A helical minibinder for a mosquito J domain-containing protein

The binder covered a surface of the Culicidae J domain-containing protein that ran from a charged helical region to a partly hydrophobic patch of strands, bordered by acidic loops. All structures and binding outcomes described here were computed, and none was measured.

Target sequence: MSRGSETDSHRLSFYDVLEVSRTATLEEIRRSYQTLALRYHPDKRKAPERGEAVGDESADQFIRIDEAWKTLREERLRRIYDAEQMQQAEECFVNEILTEADFERDAEQGDMLLRTCRCGGYYILPEDVQPGESIYVSCDECSLIVQVNTAPQR

Starting binder sequence: SYKQDVIDDLRIFLEKLKKYFKKKFNKIKDKYSPDYVQEYRKKLLILMEKAYRRFKREIKNVKSEKEALKLMKKYMKEAKKAGKKLFKKFAN

Here is the predicted structure of the unmutated complex.
């Protein structure tokens, strides 16, 4: 049947938060961020800290706007975010599905875990992956992305 | 939090710095074998990742945003120096 717009309305994307198109240029994103940040800036908030029936929705909105900007302002972070959104919509394209065992420790440089990309670049396994988590890692040279499935600790 | 903001800013800087040195080396890469070029790119990548990971550990002990920004600027300066040194080593 039809896809639930209820799902979309419950999980606003960073593009929705910044009121821009998913295909927006960096300049369009920056401009919207600046406008929205000014509108919801903490210095403009009226914060009834005595519990006077008014929720601090402006502060919550500013946090969401700031989180969106921090992710979308940098190309590599934006690509990772977009890939994660596509996976949630079941349309994510990944080059390979890997496990931690597919990464090699670089003995010369300590504890870096690396996987060679077919383009000649590398994937680096992040430090703080939670056991049992699936993450996306982008190549440092090209646009390819891999999914890395980690084993549960138990 | 201001620590996470500074961490993210340093990551952005290091990515740009890595792109800068990659572009610089690409101008002369035809002088070298593909394996040599790949080794440079690998060492450059690891150099920047090491700086990032060390910064993430050190910022835990920082007690103010002012100290965090000072630490970030120190790392930015050191990363630029290290990147230049690596380039000179490989680009003779």

The 92-residue binder met the target with two helices. Helix 1 made mostly salt bridges, while helix 2 laid L45 and I46 across the target's M112, L114, Y122 and I124, with basic side chains reaching into the loops on either side. Each design below was built on the best one so far, called the working design, and compared with it. All substitutions were in the binder.

The first design carried E15N, and predicted binding did not change. E15, in helix 1, had formed a salt bridge with target R76, whereas the shorter, neutral asparagine found no lasting partner. Elsewhere, the bridge to target E127 passed from binder K56 to R57. The pairing with R76 appeared dispensable, but with nothing gained, E15 stayed.

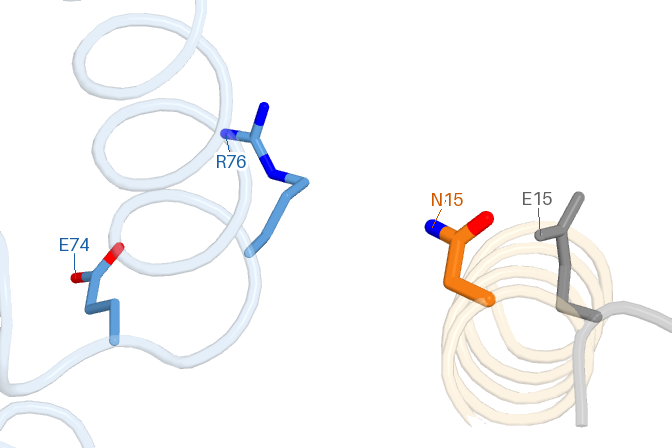
E15N beside target E74 and R76, with the old side chain in gray, the new one in orange and target residues in blue. These views use one predicted model apiece and draw its polar contacts as dashes; a bond that most other predictions lack is treated as absent in the text.

Versus the working design, D9W+R53F was probably the weaker binder. D9, in helix 1, had paired with target R73. R53, in helix 2, had rested against target M112 and E127 and donated a hydrogen bond to the backbone of L125. Aromatic rings offer packing surface but no charge, and phenylalanine cannot donate that bond. The variant could not be placed reliably on the target, and the effects of its two substitutions could not be separated.

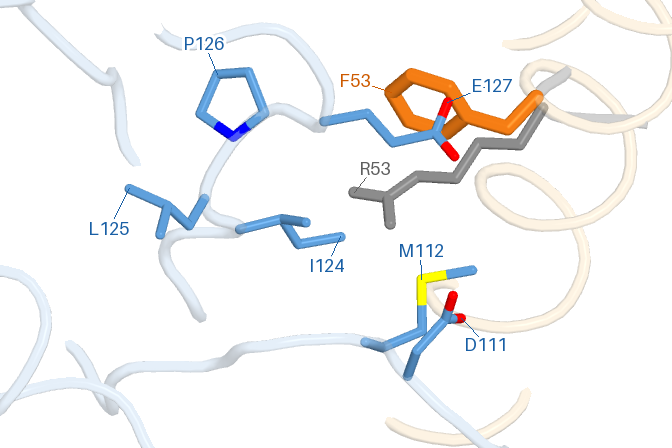
R53F laid onto the working design's pose, near target M112, L125 and E127.

The K22R+R53N design was predicted to engage the target less strongly than the working design did. K22, in helix 1, had bridged to target D140 and E141 and hydrogen-bonded to the D140 backbone. No dependable pose emerged for the variant. Arginine preserves the charge at 22, while asparagine gives up both charge and reach at 53, so R53N was the likelier cause.

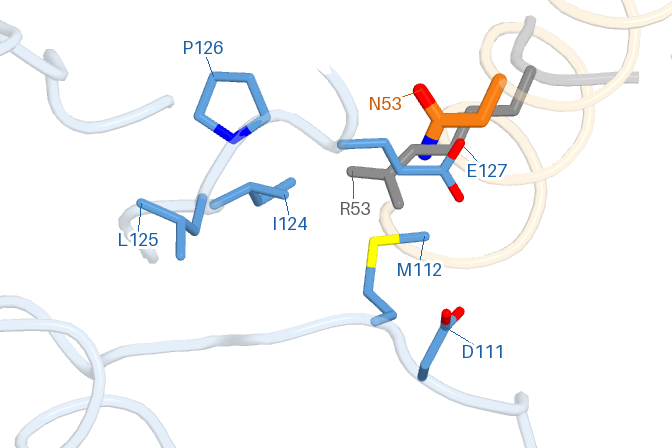
R53N with target M112, L125, E127 and their neighbours.

With K22R+Q38W, computed binding stayed about the same. R22 kept the salt bridges to target D140 and E141, though not the backbone hydrogen bond. In helix 2, Q38 had hydrogen-bonded to target Y122 and the G120 backbone, and tryptophan instead lay against G120, G121 and E141. Binder I46 also lost touch with target L114, and binder K56 with target E127. New packing may have offset these losses. The design was not kept, but its tolerance of K22R added to the suspicion on R53N.

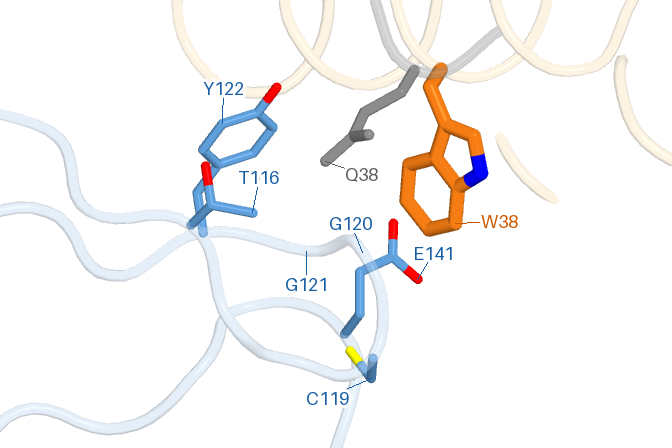
Q38W near target G120, G121, Y122 and E141.

Compared with the working design, I46W was expected to be the weaker binder. I46, in helix 2, had nestled among target Q109, M112 and L114. The much larger indole ring may not have fitted there, although the modelled complex was too uncertain to show a clash.

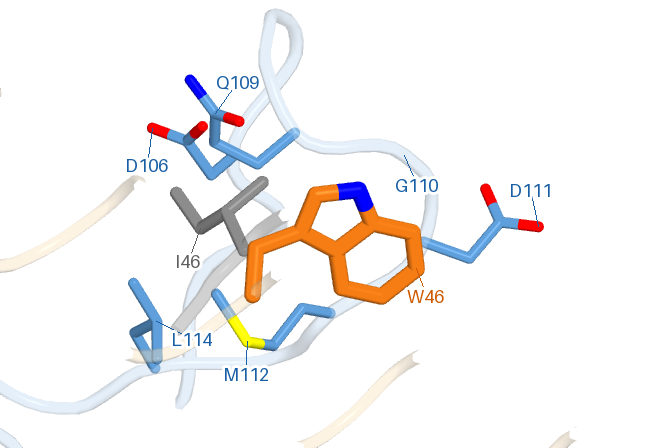
I46W among target Q109, M112 and L114.

The R41L design bound less strongly than the working design in the prediction. R41, in helix 2, had only grazed target E141, and the variant had no well-defined position on the target, so contacts did not explain the decline. A positive charge near this acidic loop may have helped even at a distance.

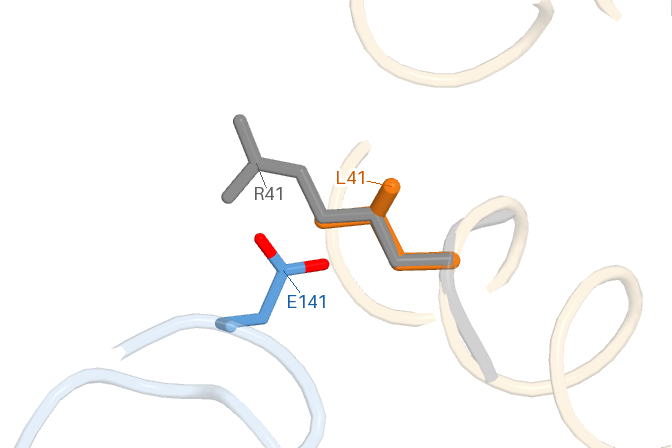
R41L laid onto the working design's pose, beside target E141.

The next substitution was D9N, and the predicted outcome was an improvement. The aspartate's salt bridge with target R73 gave way to a hydrogen bond from asparagine to target R30, and the binder shifted. Its Q4 and D5 took over R73, and its D8 settled against target L26. Binder K22 and Q38 lost their hydrogen bonds to the target backbone, and K56 its bridge to target E127. Removing the charge may have freed helix 1 to find a better seat. This became the working design.

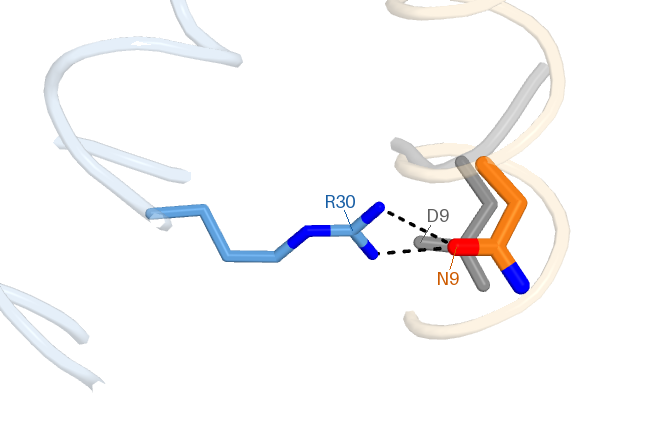
D9N beside target R30, with the old binder laid onto the new pose.

Against this working design, L45K was predicted to be a far weaker binder. L45, in helix 2, had sat against target Y122, I124 and D140, and with lysine there no convincing complex formed. Although D140 offered an opposite charge, burying a charged amine beside tyrosine and isoleucine probably cost more than a salt bridge could repay.

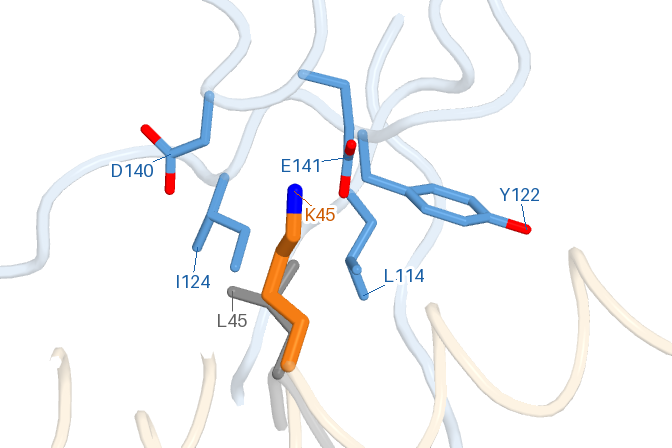
L45K facing target L114, Y122, I124, D140 and E141.

The Y52K+K80E design was computed to engage the target more strongly than the working design did. Y52, in helix 2, had scarcely reached target E75, whereas lysine lay along it and formed a salt bridge. Binder R11 traded its own bridge to E75 for packing there and a hydrogen bond to the target's R73 backbone. Position 80, in helix 3, had no stable target contact before or after. Y52K offered the clearer explanation but was not tested alone, and both substitutions were carried forward.

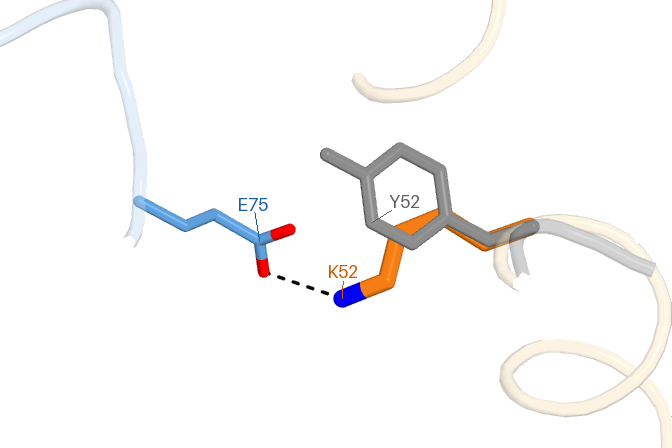
Y52K beside target E75.

The binder then received Y36H+K74E, and predicted binding improved greatly. Neither position 36 in helix 2 nor position 74 in helix 3 touched the target consistently in either design. Elsewhere, binder K18 gained packing and a salt bridge with target D140, binder R41 came to rest on target E141, and binder L45 drew away from target Y122. Direct contacts at the substituted sites could not account for the gain, which may have come from altered helix packing or overall charge. Both substitutions joined the working design.

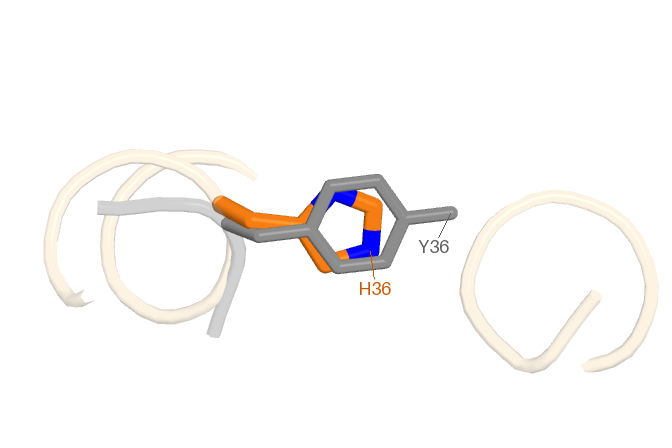
Y36H, with no target residue close enough to be drawn.

Versus the working design, K22I+K42V was expected to be much the weaker binder. K22 had been holding target D140 and E141, while K42, in helix 2, paired with target D106 and leaned on Y122. Short, branched hydrocarbon side chains cannot make such salt bridges, and the variant found no reliable pose. Losing charge partners for two acidic loops at once was a plausible cause, though each lysine's share was unknown.

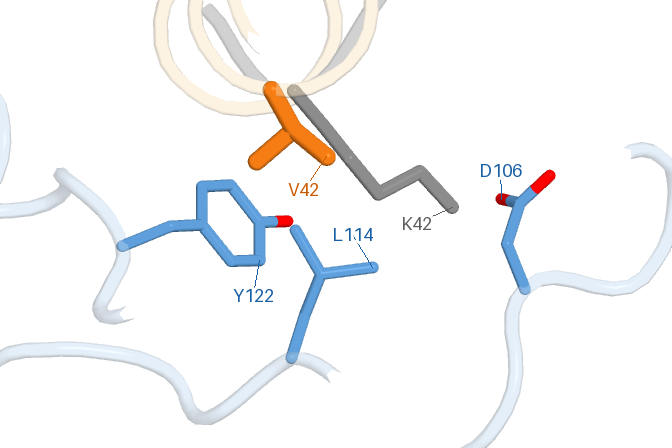
K42V laid onto the working design's pose, near target D106, L114 and Y122.

The L45F+K56I design was modelled as binding far less strongly than the working design. Phenylalanine kept leucine's contacts with target I124 and D140 and added L114 and Y122. Further along helix 2, isoleucine gave up the salt bridge that K56 by then made with target E75. Binder Q38 and K50 gained hydrogen bonds, but K18 and K22 loosened their hold on target D140. The larger ring may have disturbed that loop's pairing, or the lost bridge to E75 may have mattered more. In either case, wider hydrophobic contact did not compensate.

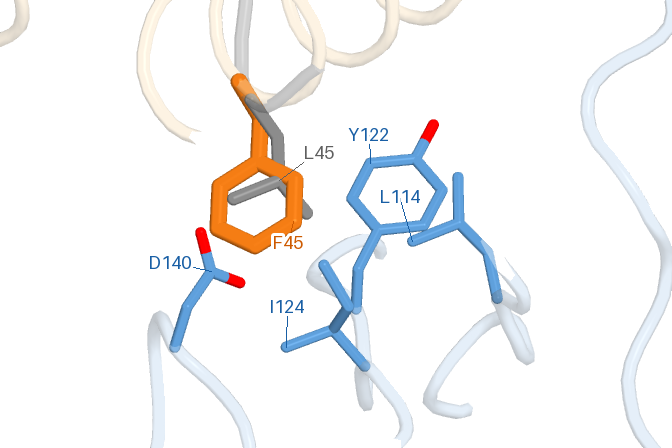
L45F against target L114, Y122, I124 and D140.

N26E was introduced in helix 1, with essentially no change in predicted binding. Asparagine had had no regular partner on the target, and glutamate brought a negative charge near target E141. Any repulsion seemed small, perhaps because a side chain at the rim can turn toward solvent. The working design retained N26.

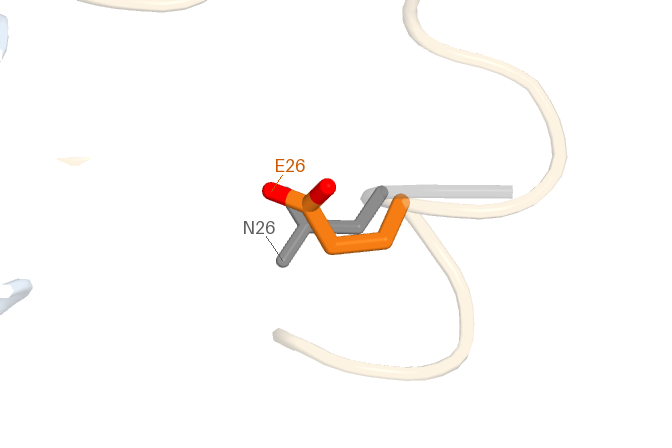
N26E, with no target residue near enough to appear.

Relative to the working design, D35E+K43E was predicted to be the weaker binder by a wide margin. Both positions lay in helix 2. Position 35 kept its charge and stayed clear of the target, but K43's salt bridge with target E108 became an encounter between two acids. Binder K42 gained contact with target L114. The charge reversal was the likelier cause because, unlike N26E, it removed an attraction as well as adding a repulsion.

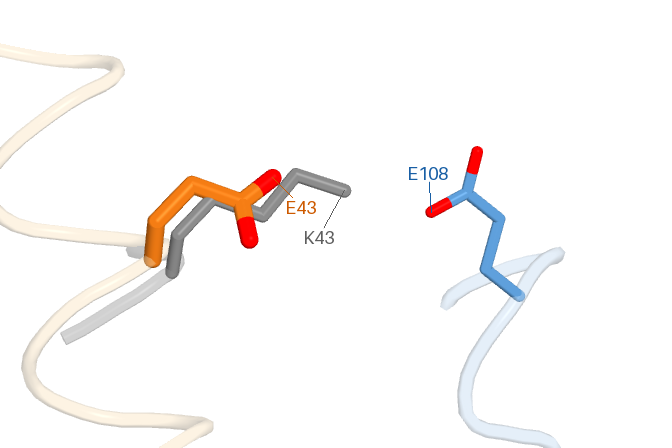
K43E beside target E108.

The I12E design engaged the target far less strongly than the working design did, according to the prediction. I12, in helix 1, had rested on target L26 and E27, whereas glutamate only brushed T25, L26 and E27. Binder N9 lost its hydrogen bond to target R30, and binder R11 lost its hold on target L26 and the R73 backbone. A carboxylate suits neither a leucine nor another glutamate as a neighbour, and it probably unseated this stretch of helix.

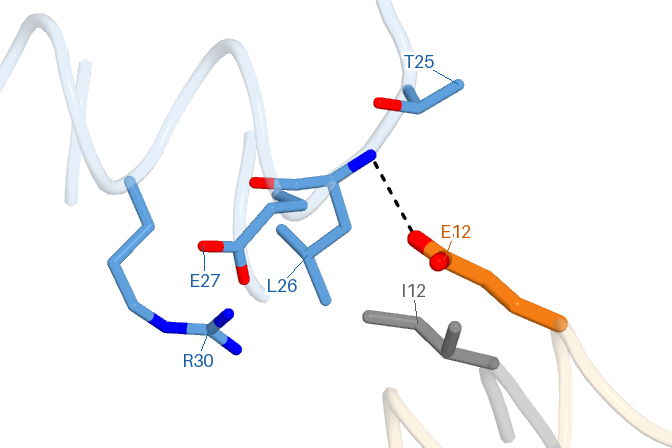
I12E near target T25, L26, E27 and R30.

With K50L+R53N in helix 2, the computed outcome was a large decline in binding. K50 had lain against target Q109. R53 had hydrogen-bonded to the backbones of target D111 and L125 while touching M112 and E127. The variant's placement was too uncertain to assign new contacts. Every design that replaced R53 fared worse, which suggested a need for arginine's reach and hydrogen-bond donors, although R53 was never changed alone.

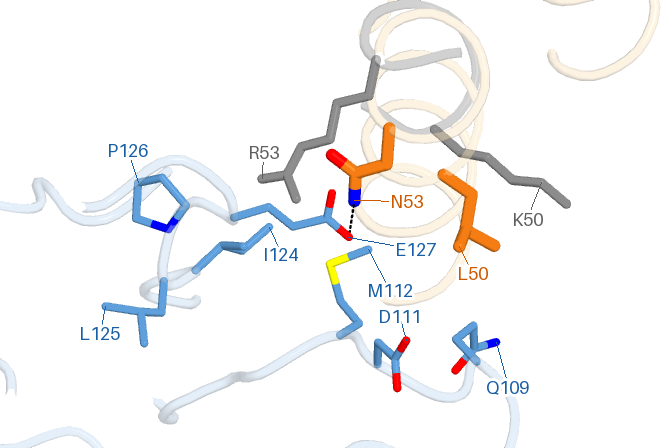
K50L and R53N near target Q109, D111, M112, L125 and E127.

The best design overall was D9N+Y36H+Y52K+K74E+K80E. It was predicted to bind far better than the starting binder, with a confidently modelled interface.

Final binder sequence: SYKQDVIDNLRIFLEKLKKYFKKKFNKIKDKYSPDHVQEYRKKLLILMEKAKRRFKREIKNVKSEKEALKLMKEYMKEAEKAGKKLFKKFAN

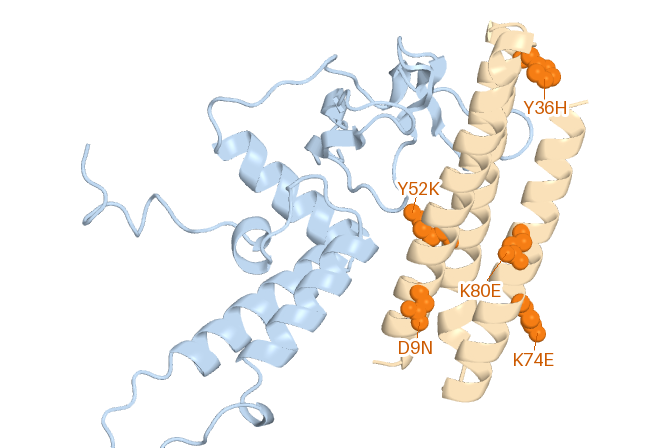
The whole final complex, with the target in pale blue, the binder in pale orange and the side chains that differ from the start as orange spheres.

Taken together, the predictions favored medium-sized aliphatic side chains at the packing sites: binder I12 on target L26 and E27, and binder L45 and I46 on the patch around target M112, L114 and I124. Around these they favored long, basic side chains facing the target's acidic loops, with binder K18, K22 and R41 at D140 and E141, K42 at D106, K43 at E108, and K52 and K56 at E75. They also favored arginine at binder position 53, within reach of the target backbone, and neutral asparagine over aspartate at position 9, near target R30. Binder H36, E74 and E80 came with improvements despite making no steady contact, and their individual roles remained unresolved.

The clearest things to avoid were glutamate at binder position 12, lysine at 45, tryptophan at 46 and leucine at 41, each of which weakened predicted binding on its own. Paired substitutions also argued, less directly, against enlarging L45, replacing R53, or removing or reversing the charge of the lysines that met the target's acids.